# Substitutions in an antibody Fv modelled against a sigma 54 modulation protein

The target is a sigma 54 modulation protein / S30EA ribosomal protein from Planctomycetota, possibly a single domain of it.

Target sequence: MAISVHARGIRMTESLKSWVETKLESAVSRLGHRGQSVRVLLFDENGPNRGGEDKACRVVVRMARNETLVVEDKDVHIHALVDRVCDRIALAIDRRAERRRAHR

Starting antibody Fv: VH: QVHLVQSGSELKKPGASVKVSCKASGYTITKYNIKWVRQAPGQGLEWMGWINTKTGEPAYAQGFTGRFVFSLDTSVDTAFLEISSLKTEDTGIYYCATSGPINPDSDGNNLFALNVWGRGTLVTVSS VL: QSVLTQPPSASGTPGQSVNISCSGSSSNIEENFVYWYQQLPGTAPKLLIYRNNNRPSGVPDRFSGSKSDTSASLAISGLRSEDEADYYCATPEGMSTDILFGGGTKLTVL

Here is the predicted structure of the unmutated complex.
């Protein structure tokens, strides 16, 4: 499964990129051969919501049969942001799997 | 209340320059990035790019990487769009906008919604 | 070059429903959230729908959005004369921070 990490206005170090790729790979591991690609955009979006959230993340997971999952989030801390996005992705994958089993 | 106040209409000749201002009112401009959108007469909306109001770093859409400059003066809570070597096809309304909170107390993850707009600045370029 | 295609015009009578379509591609509508803007004559655009089907506070529930695959739709029920405006769909393009706007639909209420 191809994973690509994109950034705008955020310094993308090799350690950050590697960490993001590892978290995304783990989050989508249950797709197996149904997973086609994972694309992530990390960017600096000033958003002084309460708590000063200014890092943004959008992830697109493409699956078999032209299924697409999109998750977006914001946080002050980029690692917390990516962790929460990955949790949301994993949950969404599990819910889709439950729905397929229920329809059998 | 988040509000964007734009400068008045401009009439220019080809080859001149123009500088349009966008003043944040009711908030400090560093809280939200400023997005720029143009609309040629009788045409639709066209994305130009944005400026990070915390760092001053601009991001330009393709087609706007030459004669267009976004800048910022945080001491007066104002963003600027400067267009040099004006052409007649630069005629249009130039809007500034931001992706601030959509609902009071809660907007969740508003990353791409343009929910606060200035009234626009008409720039007319004619010989 | 990516394009969001809208019909250039639409019309309806007061009380009827109308749908305004927005056709795109996998790199925009399918992979990104869709937004809708209303532009009344002589005014700045106003956010009408965000993230496919959510309404900002103050937008009546007779406005609704939906999307399927590479297409999105704005539905307006109970048409009123004040709904006469230009309507634009918008979405991020690819994995960038750039926003792509549709060409706009002029809605006439007859």
């Amino acid at each position: 499964m191809a994973i690509s990490v994109h950034a705008r206005g955020i310094r993308m170090t090799e350690s950050l990129k590697s960490w993001v790729e590892t978290k995304l790979e783990s989050a989508v591991s249950r797709l197996g051969h149904r997973g086609q690609s994972v694309r992530v955009l990390l960017f600096d979006e000033n958003g002084p919501n309460r708590g000063g959230e200014d890092k943004a993340c959008r992830v697109v997971v493409r699956m078999a049969r032209n299924e697409t999952l999109v998750v977006e989030d914001k946080d002050v801390h980029i690692h917390a942001l990516v962790d929460r996005v990955c949790d949301r992705i994993a949950l969404a994958i599990d819910r889709r799997a439950e729905r397929r089993r229920a329809h059998r | 209340q988040v509000h964007l106040v734009q400068s008045g209409s401009e009439l220019k000749k080809p080859g001149a320059s123009v500088k349009v201002s966008c003043k944040a009112s009711g908030y400090t401009i560093t809280k939200y990035n400023i997005k720029w959108v143009r609309q040629a007469p009788g045409q639709g909306l066209e994305w130009m790019g944005w400026i990070n109001t915390k760092t001053g770093e601009p991001a330009y859409a393709q087609g706007f990487t030459g004669r267009f400059v976004f800048s910022l003066d945080t001491s007066v809570d104002t963003a600027f769009l400067e267009i040099s070597s004006l052409k007649t096809e630069d005629t249009g309304i130039y809007y500034c906008a931001t992706s601030g909170p959509i609902n009071p107390d809660s907007d969740g993850n508003n990353l791409f919604a343009l929910n606060v707009w200035g009234r626009g600045t008409l720039v007319t370029v004619s010989s | 070059q990516s394009v969001l295609t809208q019909p250039p015009s639409a019309s309806g009578t007061p009380g009827q429903s109308v749908n305004i379509s927005c056709s795109g591609s996998s790199s925009n509508i399918e992979e990104n959230f869709v937004y809708w803007y209303q532009q009344l004559p002589g005014t700045a655009p106003k956010l009408l729908i965000y993230r496919n089907n959510n309404r900002p506070s103050g937008v009546p529930d007779r406005f609704s959005g939906s999307k399927s695959d590479t297409s999105a739709s704005l539905a307006i029920s109970g048409l009123r004369s004040e709904d006469e405006a230009d309507y634009y769909c918008a979405t991020p393009e690819g994995m960038s921070t750039d926003i792509l706007f549709g060409g706009g639909t002029k809605l006439t209420v007859l």

Binder residues are labelled heavy or light and numbered sequentially along each chain. All structures and binding outcomes here are computed, and none is measured.

The site spans several target strands and nearby loops. The heavy chain's CDR-H1 and CDR-H2 meet the target loop containing E45, N46 and P48, while CDR-H3 lies over target F43, A56, E72 and K74. The light chain reaches along the strands to target R39, R58 and R62.

Each step changes the parent sequence, meaning the best design so far, and is compared with it.

## Step 1: heavy G108→D

Does heavy G108→D reduce the binder's predicted affinity for the target?

Result: No, predicted affinity increases, and the substitution joins the parent sequence.

Neither the glycine nor the aspartate at this CDR-H3 position makes a steady contact with the target, so contacts do not explain the gain. Aspartate allows fewer backbone conformations than glycine and may steady the loop.

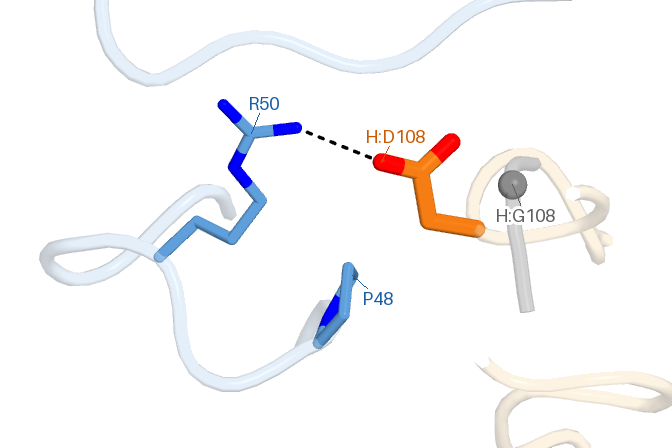
Heavy G108→D is shown with target P48 and R50, with the old residue in gray, the new in orange and the target's residues in blue. Here and below, any dashes link polar atoms that lie close in one sampled model; the description keeps to bonds found in a majority of the models.

## Step 2: heavy K31→G and light E30→L

Going by predicted binding, should heavy K31→G with light E30→L be kept or tossed?

Result: Keep. Predicted binding improves greatly, and both substitutions are carried forward.

In CDR-H1, heavy K31 only grazes target N46 and G47, whereas the glycine forms a backbone-to-backbone hydrogen bond with G47. In CDR-L1, light E30 gives up a salt bridge with target R62. The leucine instead rests against target N66 and T68, and its backbone hydrogen-bonds to T68. Light T97 also gains contact with target R8.

A closer fit may outweigh the lost charge pair, but the credit cannot be divided between the substitutions.

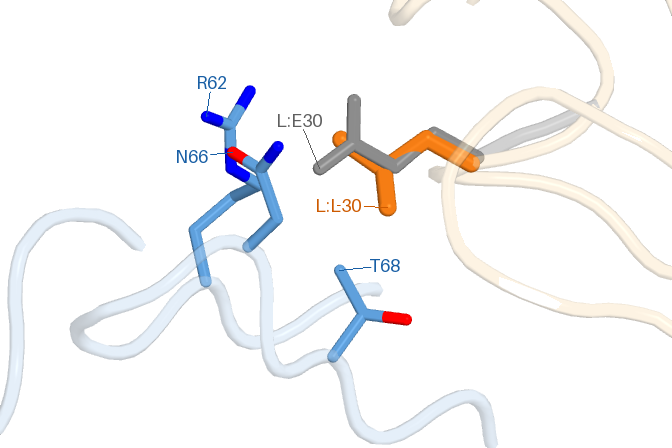
Light E30→L is shown with target R62, N66 and T68.

## Step 3: heavy Y32→H

Is the heavy Y32→H variant predicted to bind the target worse than the parent sequence?

Result: No, the two are about equivalent in the model. The parent keeps its tyrosine.

Both rings lie against target P48 at this CDR-H1 position, although the neighbouring heavy G31 loses its hydrogen bond to target G47. Flat aromatic faces pack well on proline, and the smaller histidine ring appears sufficient.

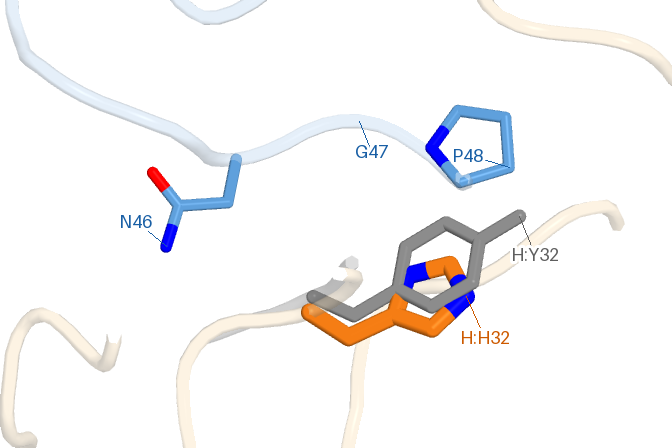
Heavy Y32→H is shown with target N46, G47 and P48.

## Step 4: heavy G31→K and heavy L111→S

Do heavy G31→K and L111→S together reduce predicted affinity?

Result: Yes, predicted affinity falls sharply. Neither is kept.

The restored heavy K31 retains the backbone bond to target G47 and adds contact with N49, so that bond does not require glycine. In CDR-H3, heavy L111 fits against target F43, A56, E72 and K74, while serine reaches only F43 and E45. Heavy F112 also loses contact with target R58, though heavy N109 gains packing on K74.

Replacing a buried-looking nonpolar contact with a small polar group is the likelier cause, but this step does not isolate it.

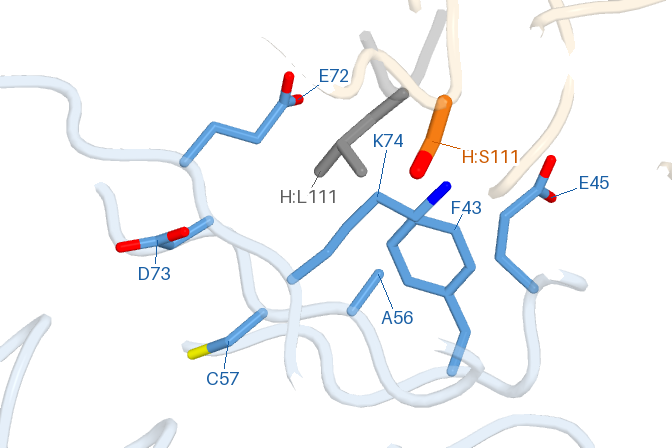
Heavy L111→S is shown with target F43, E45, A56, C57, E72, D73 and K74.

## Step 5: light F33→R

For predicted binding, is light F33→R one to keep or toss?

Result: Toss. Modelled binding worsens, so the phenylalanine stays.

Light F33, in CDR-L1, covers target V70 and E72. Arginine still touches both, adding a salt bridge with E72 and a hydrogen bond to the V70 backbone. Elsewhere, heavy K54 loses its salt bridge with target D54.

The new bonds may not repay the cost of stripping water from a charged group. A rigid, nonpolar ring probably suits the valine better.

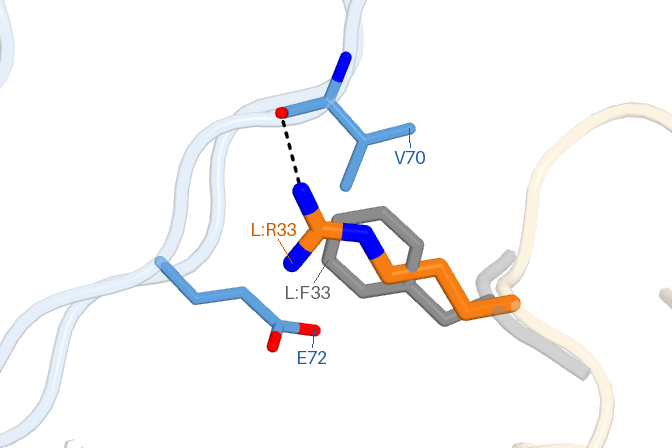
Light F33→R is shown with target V70 and E72.

## Step 6: heavy Y32→R and heavy F112→N

Is the variant with heavy Y32→R and F112→N a worse predicted binder than the parent sequence?

Result: Yes, it is computed to be worse, and both substitutions are dropped.

Heavy R32 leaves target P48 and only brushes N46. In CDR-H3, heavy F112 lies against target F43, R58 and E72, while asparagine offers just a hydrogen bond to E72. Heavy L111 also loses target F43. Around target R58, light P92 and S96 gain contacts as light E31 loses a backbone hydrogen bond.

Two aromatic surfaces disappear together, and either loss could account for the decline.

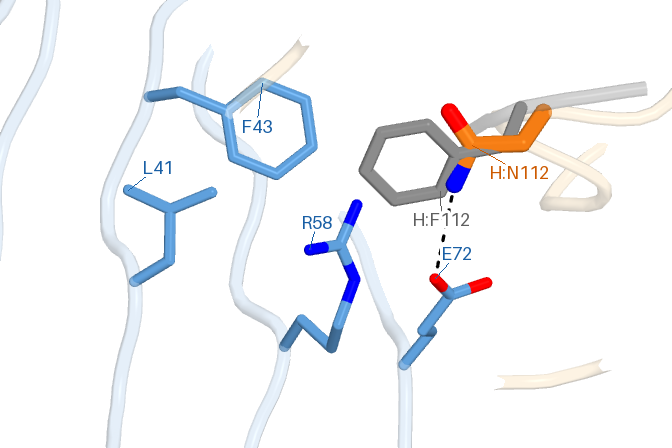
Heavy F112→N is shown with target L41, F43, R58 and E72.

## Step 7: heavy W50→R

Does heavy W50→R lower the affinity expected for the target?

Result: No, expected affinity rises. The arginine enters the parent sequence.

Heavy W50, in CDR-H2, makes only marginal contact with target R8 and D44. Arginine forms a salt bridge with D44. Nearby, heavy Y32 gains packing on target G47, and heavy K54 trades its salt bridge with target D54 for hydrogen bonds to the backbone of G52 and E53. Heavy T30 loses a backbone bond to target N46.

Unlike the ring replaced in step 5, this one contributes little contact, so the charge pair probably comes at little cost.

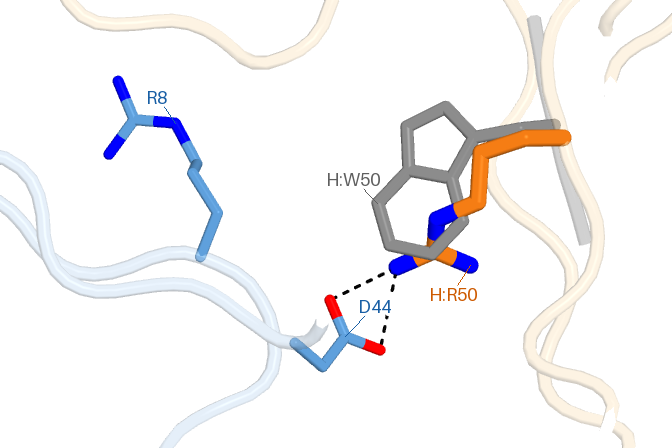
Heavy W50→R is shown with target R8 and D44.

## Step 8: heavy N33→M

Keep or toss heavy N33→M, judging by modelled binding?

Result: Toss. Binding is predicted to weaken, and the asparagine remains.

Heavy N33, in CDR-H1, hydrogen-bonds to target N46 and the backbone of D44. Methionine packs along target D44, E45 and N46 but makes neither bond. Heavy N52 and K54 each lose a hydrogen bond to the same loop, and heavy Y32 loses contact with target G47. Light D69 gains contact with target N66.

The asparagine amide seems to support a polar network that nonpolar bulk cannot replace.

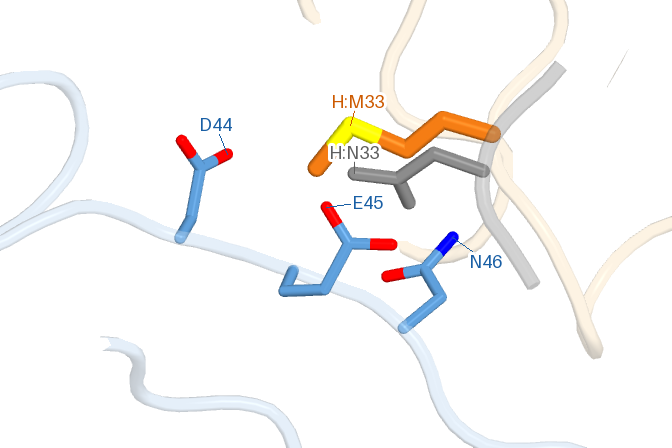
Heavy N33→M is shown with target D44, E45 and N46.

## Step 9: heavy L111→A

Does the heavy L111→A variant bind worse than the parent sequence in the model?

Result: Yes, its predicted binding is worse. The leucine is retained.

Like serine in step 4, alanine touches target F43 and E45 but loses A56, E72 and K74. Heavy F112 also loses packing on target E72, while heavy N109 and K54 lose hydrogen bonds to target D73 and E53, respectively.

This single substitution shows that the position matters in the model. Being nonpolar is apparently not enough, since the side chain must also fill the space.

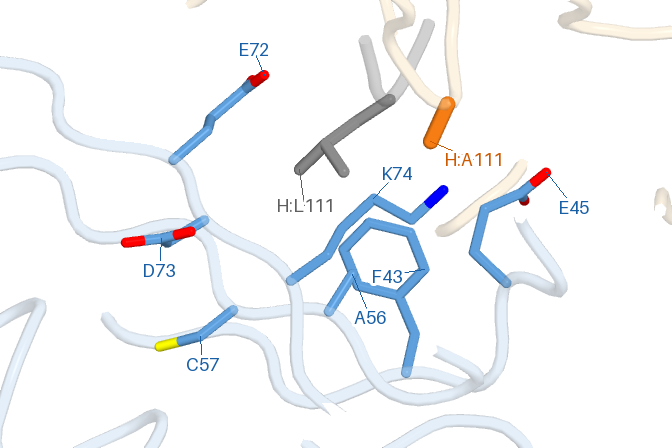
Heavy L111→A is shown with target F43, E45, A56, C57, E72, D73 and K74.

## Step 10: heavy K54→I

Does heavy K54→I reduce computed affinity?

Result: Yes, computed affinity decreases, so the lysine stays.

Both side chains rest on target N46 from CDR-H2, but only lysine hydrogen-bonds to the backbone of target G52 and E53. Its long chain and terminal amino group suit exposed carbonyl oxygens. Isoleucine has no side-chain donor, which plausibly explains the loss.

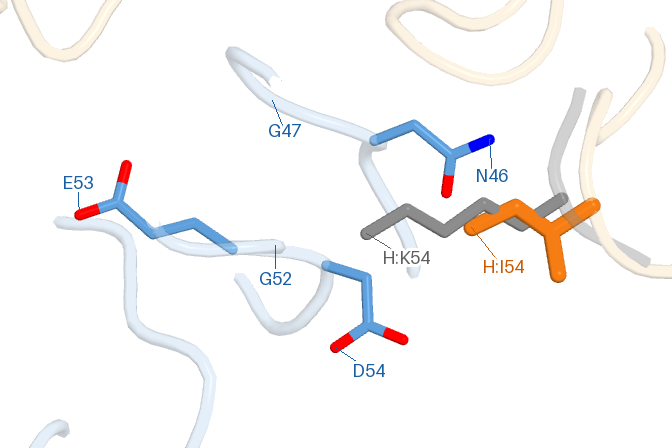
Heavy K54→I is shown with target N46, G47, G52, E53 and D54.

## Step 11: light S26→N

Is light S26→N a keep or a toss for predicted binding?

Result: Either. Predicted binding is essentially unaffected, and the parent sequence is unchanged.

Serine and asparagine both merely skim target R62 from CDR-L1. The position seems too peripheral for this exchange of neutral polar groups to matter.

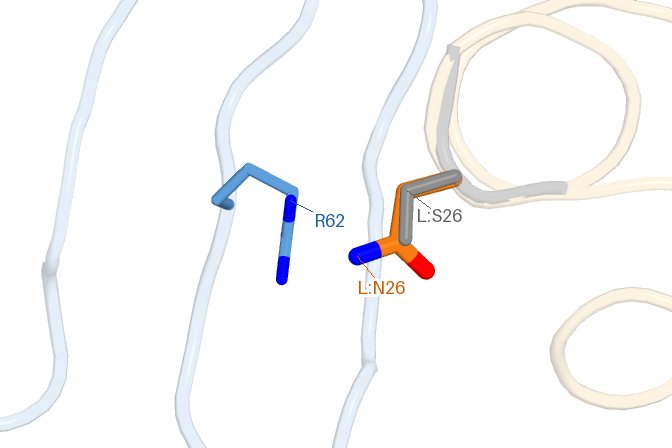
Light S26→N is shown with target R62.

## Step 12: heavy L111→E and light S26→D

Is the variant with heavy L111→E and light S26→D expected to bind worse than the parent sequence?

Result: Yes, it is predicted to be far worse. Neither substitution is carried forward.

Light D26 gains a salt bridge with target R62. Heavy E111 touches target F43 and E45 and forms a backbone hydrogen bond to E45, but loses the leucine's contacts with A56, E72 and K74. Heavy D107 and N110 make new hydrogen bonds, while heavy N33, K35 and N52 lose polar links to target D44, E45 and N46, respectively.

Glutamate places a negative charge near target E45 and E72 and forfeits the same packing as serine and alanine. That makes it the likelier cause, although light D26 is not tested alone.

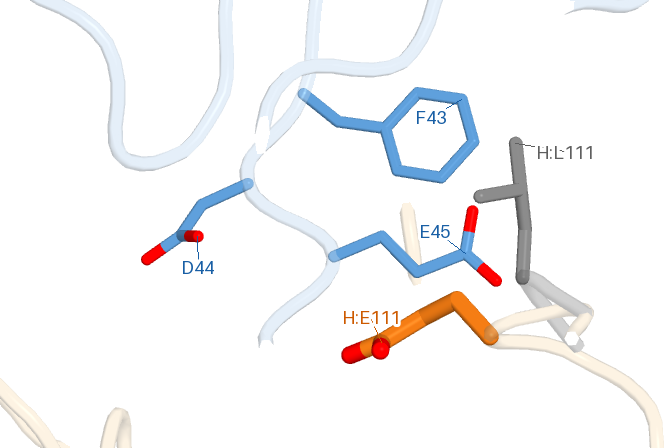
Heavy L111→E is shown with target F43, D44 and E45, with the old binder laid onto the new pose.

## Step 13: heavy Y32→N

Does heavy Y32→N reduce the binder's modelled affinity?

Result: Yes, modelled affinity drops. The tyrosine stays.

Heavy Y32 lies against target G47 and P48, whereas asparagine only grazes N46 and G47. Heavy T30 regains its bond to target N46, but heavy N33, K54 and N109 each lose a contact.

Histidine preserves the proline contact and the predicted binding, while arginine and asparagine lose that contact. A ring appears to be what this position needs.

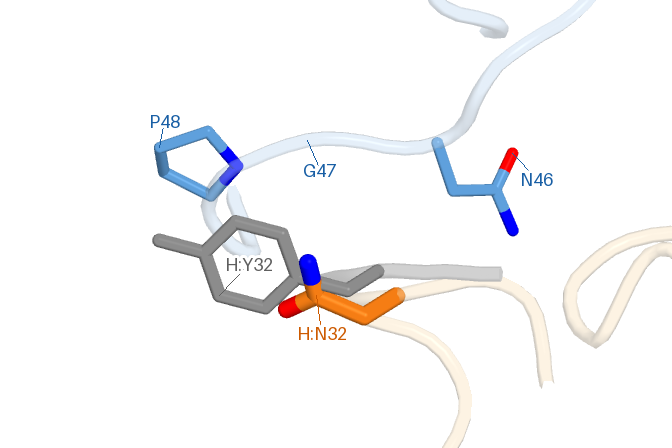
Heavy Y32→N is shown with target N46, G47 and P48.

## Step 14: light S26→A

On predicted binding, should light S26→A be kept or tossed?

Result: Either. Computed binding stays about the same, and the parent keeps its serine.

Alanine, like serine, makes only glancing contact with target R62. Together with step 11, this suggests that the serine hydroxyl contributes little.

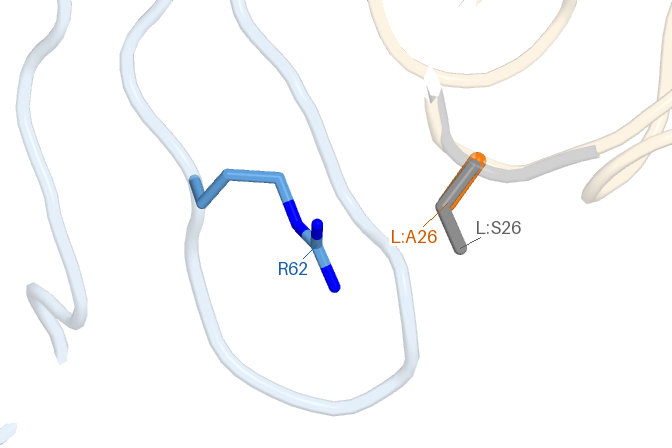
Light S26→A is shown with target R62.

## The final design

The best design comes from step 7 and carries heavy K31→G, W50→R and G108→D with light E30→L. It is predicted to bind far better than the start, and its interface is modelled with confidence.

Final sequence: VH: QVHLVQSGSELKKPGASVKVSCKASGYTITGYNIKWVRQAPGQGLEWMGRINTKTGEPAYAQGFTGRFVFSLDTSVDTAFLEISSLKTEDTGIYYCATSGPINPDSDDNNLFALNVWGRGTLVTVSS VL: QSVLTQPPSASGTPGQSVNISCSGSSSNILENFVYWYQQLPGTAPKLLIYRNNNRPSGVPDRFSGSKSDTSASLAISGLRSEDEADYYCATPEGMSTDILFGGGTKLTVL

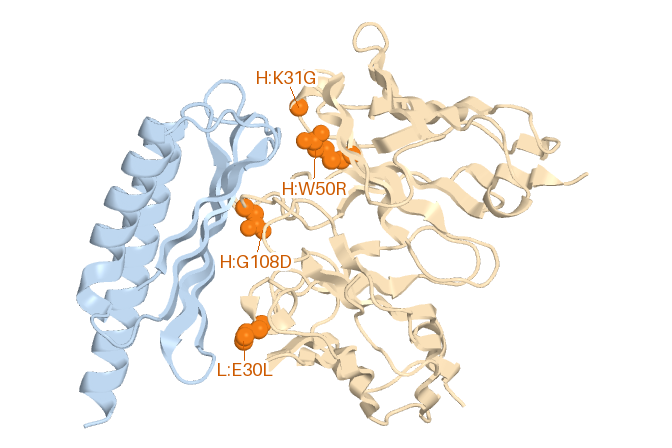
The final complex is shown with the target in pale blue, the binder in pale orange and the side chains that differ from the start as orange spheres.

## What this target wants from a binder

On the strands, the predictions favor substantial nonpolar side chains: leucine at heavy 111 against target F43 and A56, and phenylalanine at light 33 over target V70. Heavy F112 probably helps too, though it is never changed alone.

At the target loop from D44 to E53, they favor specific polar partners: arginine at heavy 50 for D44, asparagine at heavy 33 for N46, and lysine at heavy 54 for the backbone of G52 and E53. Heavy 32 does best with a ring against target P48.

The model also prefers aspartate to glycine at heavy 108, and favors heavy G31 with light L30 as a pair. Light 26 tolerates small neutral residues. Heavy K35 and light E31 make salt bridges in the final complex, but their importance is untested.

The predictions argue against small or acidic side chains at heavy 111, against replacing the loop's hydrogen-bond partners with nonpolar residues, and against giving up a well-packed ring to gain a salt bridge.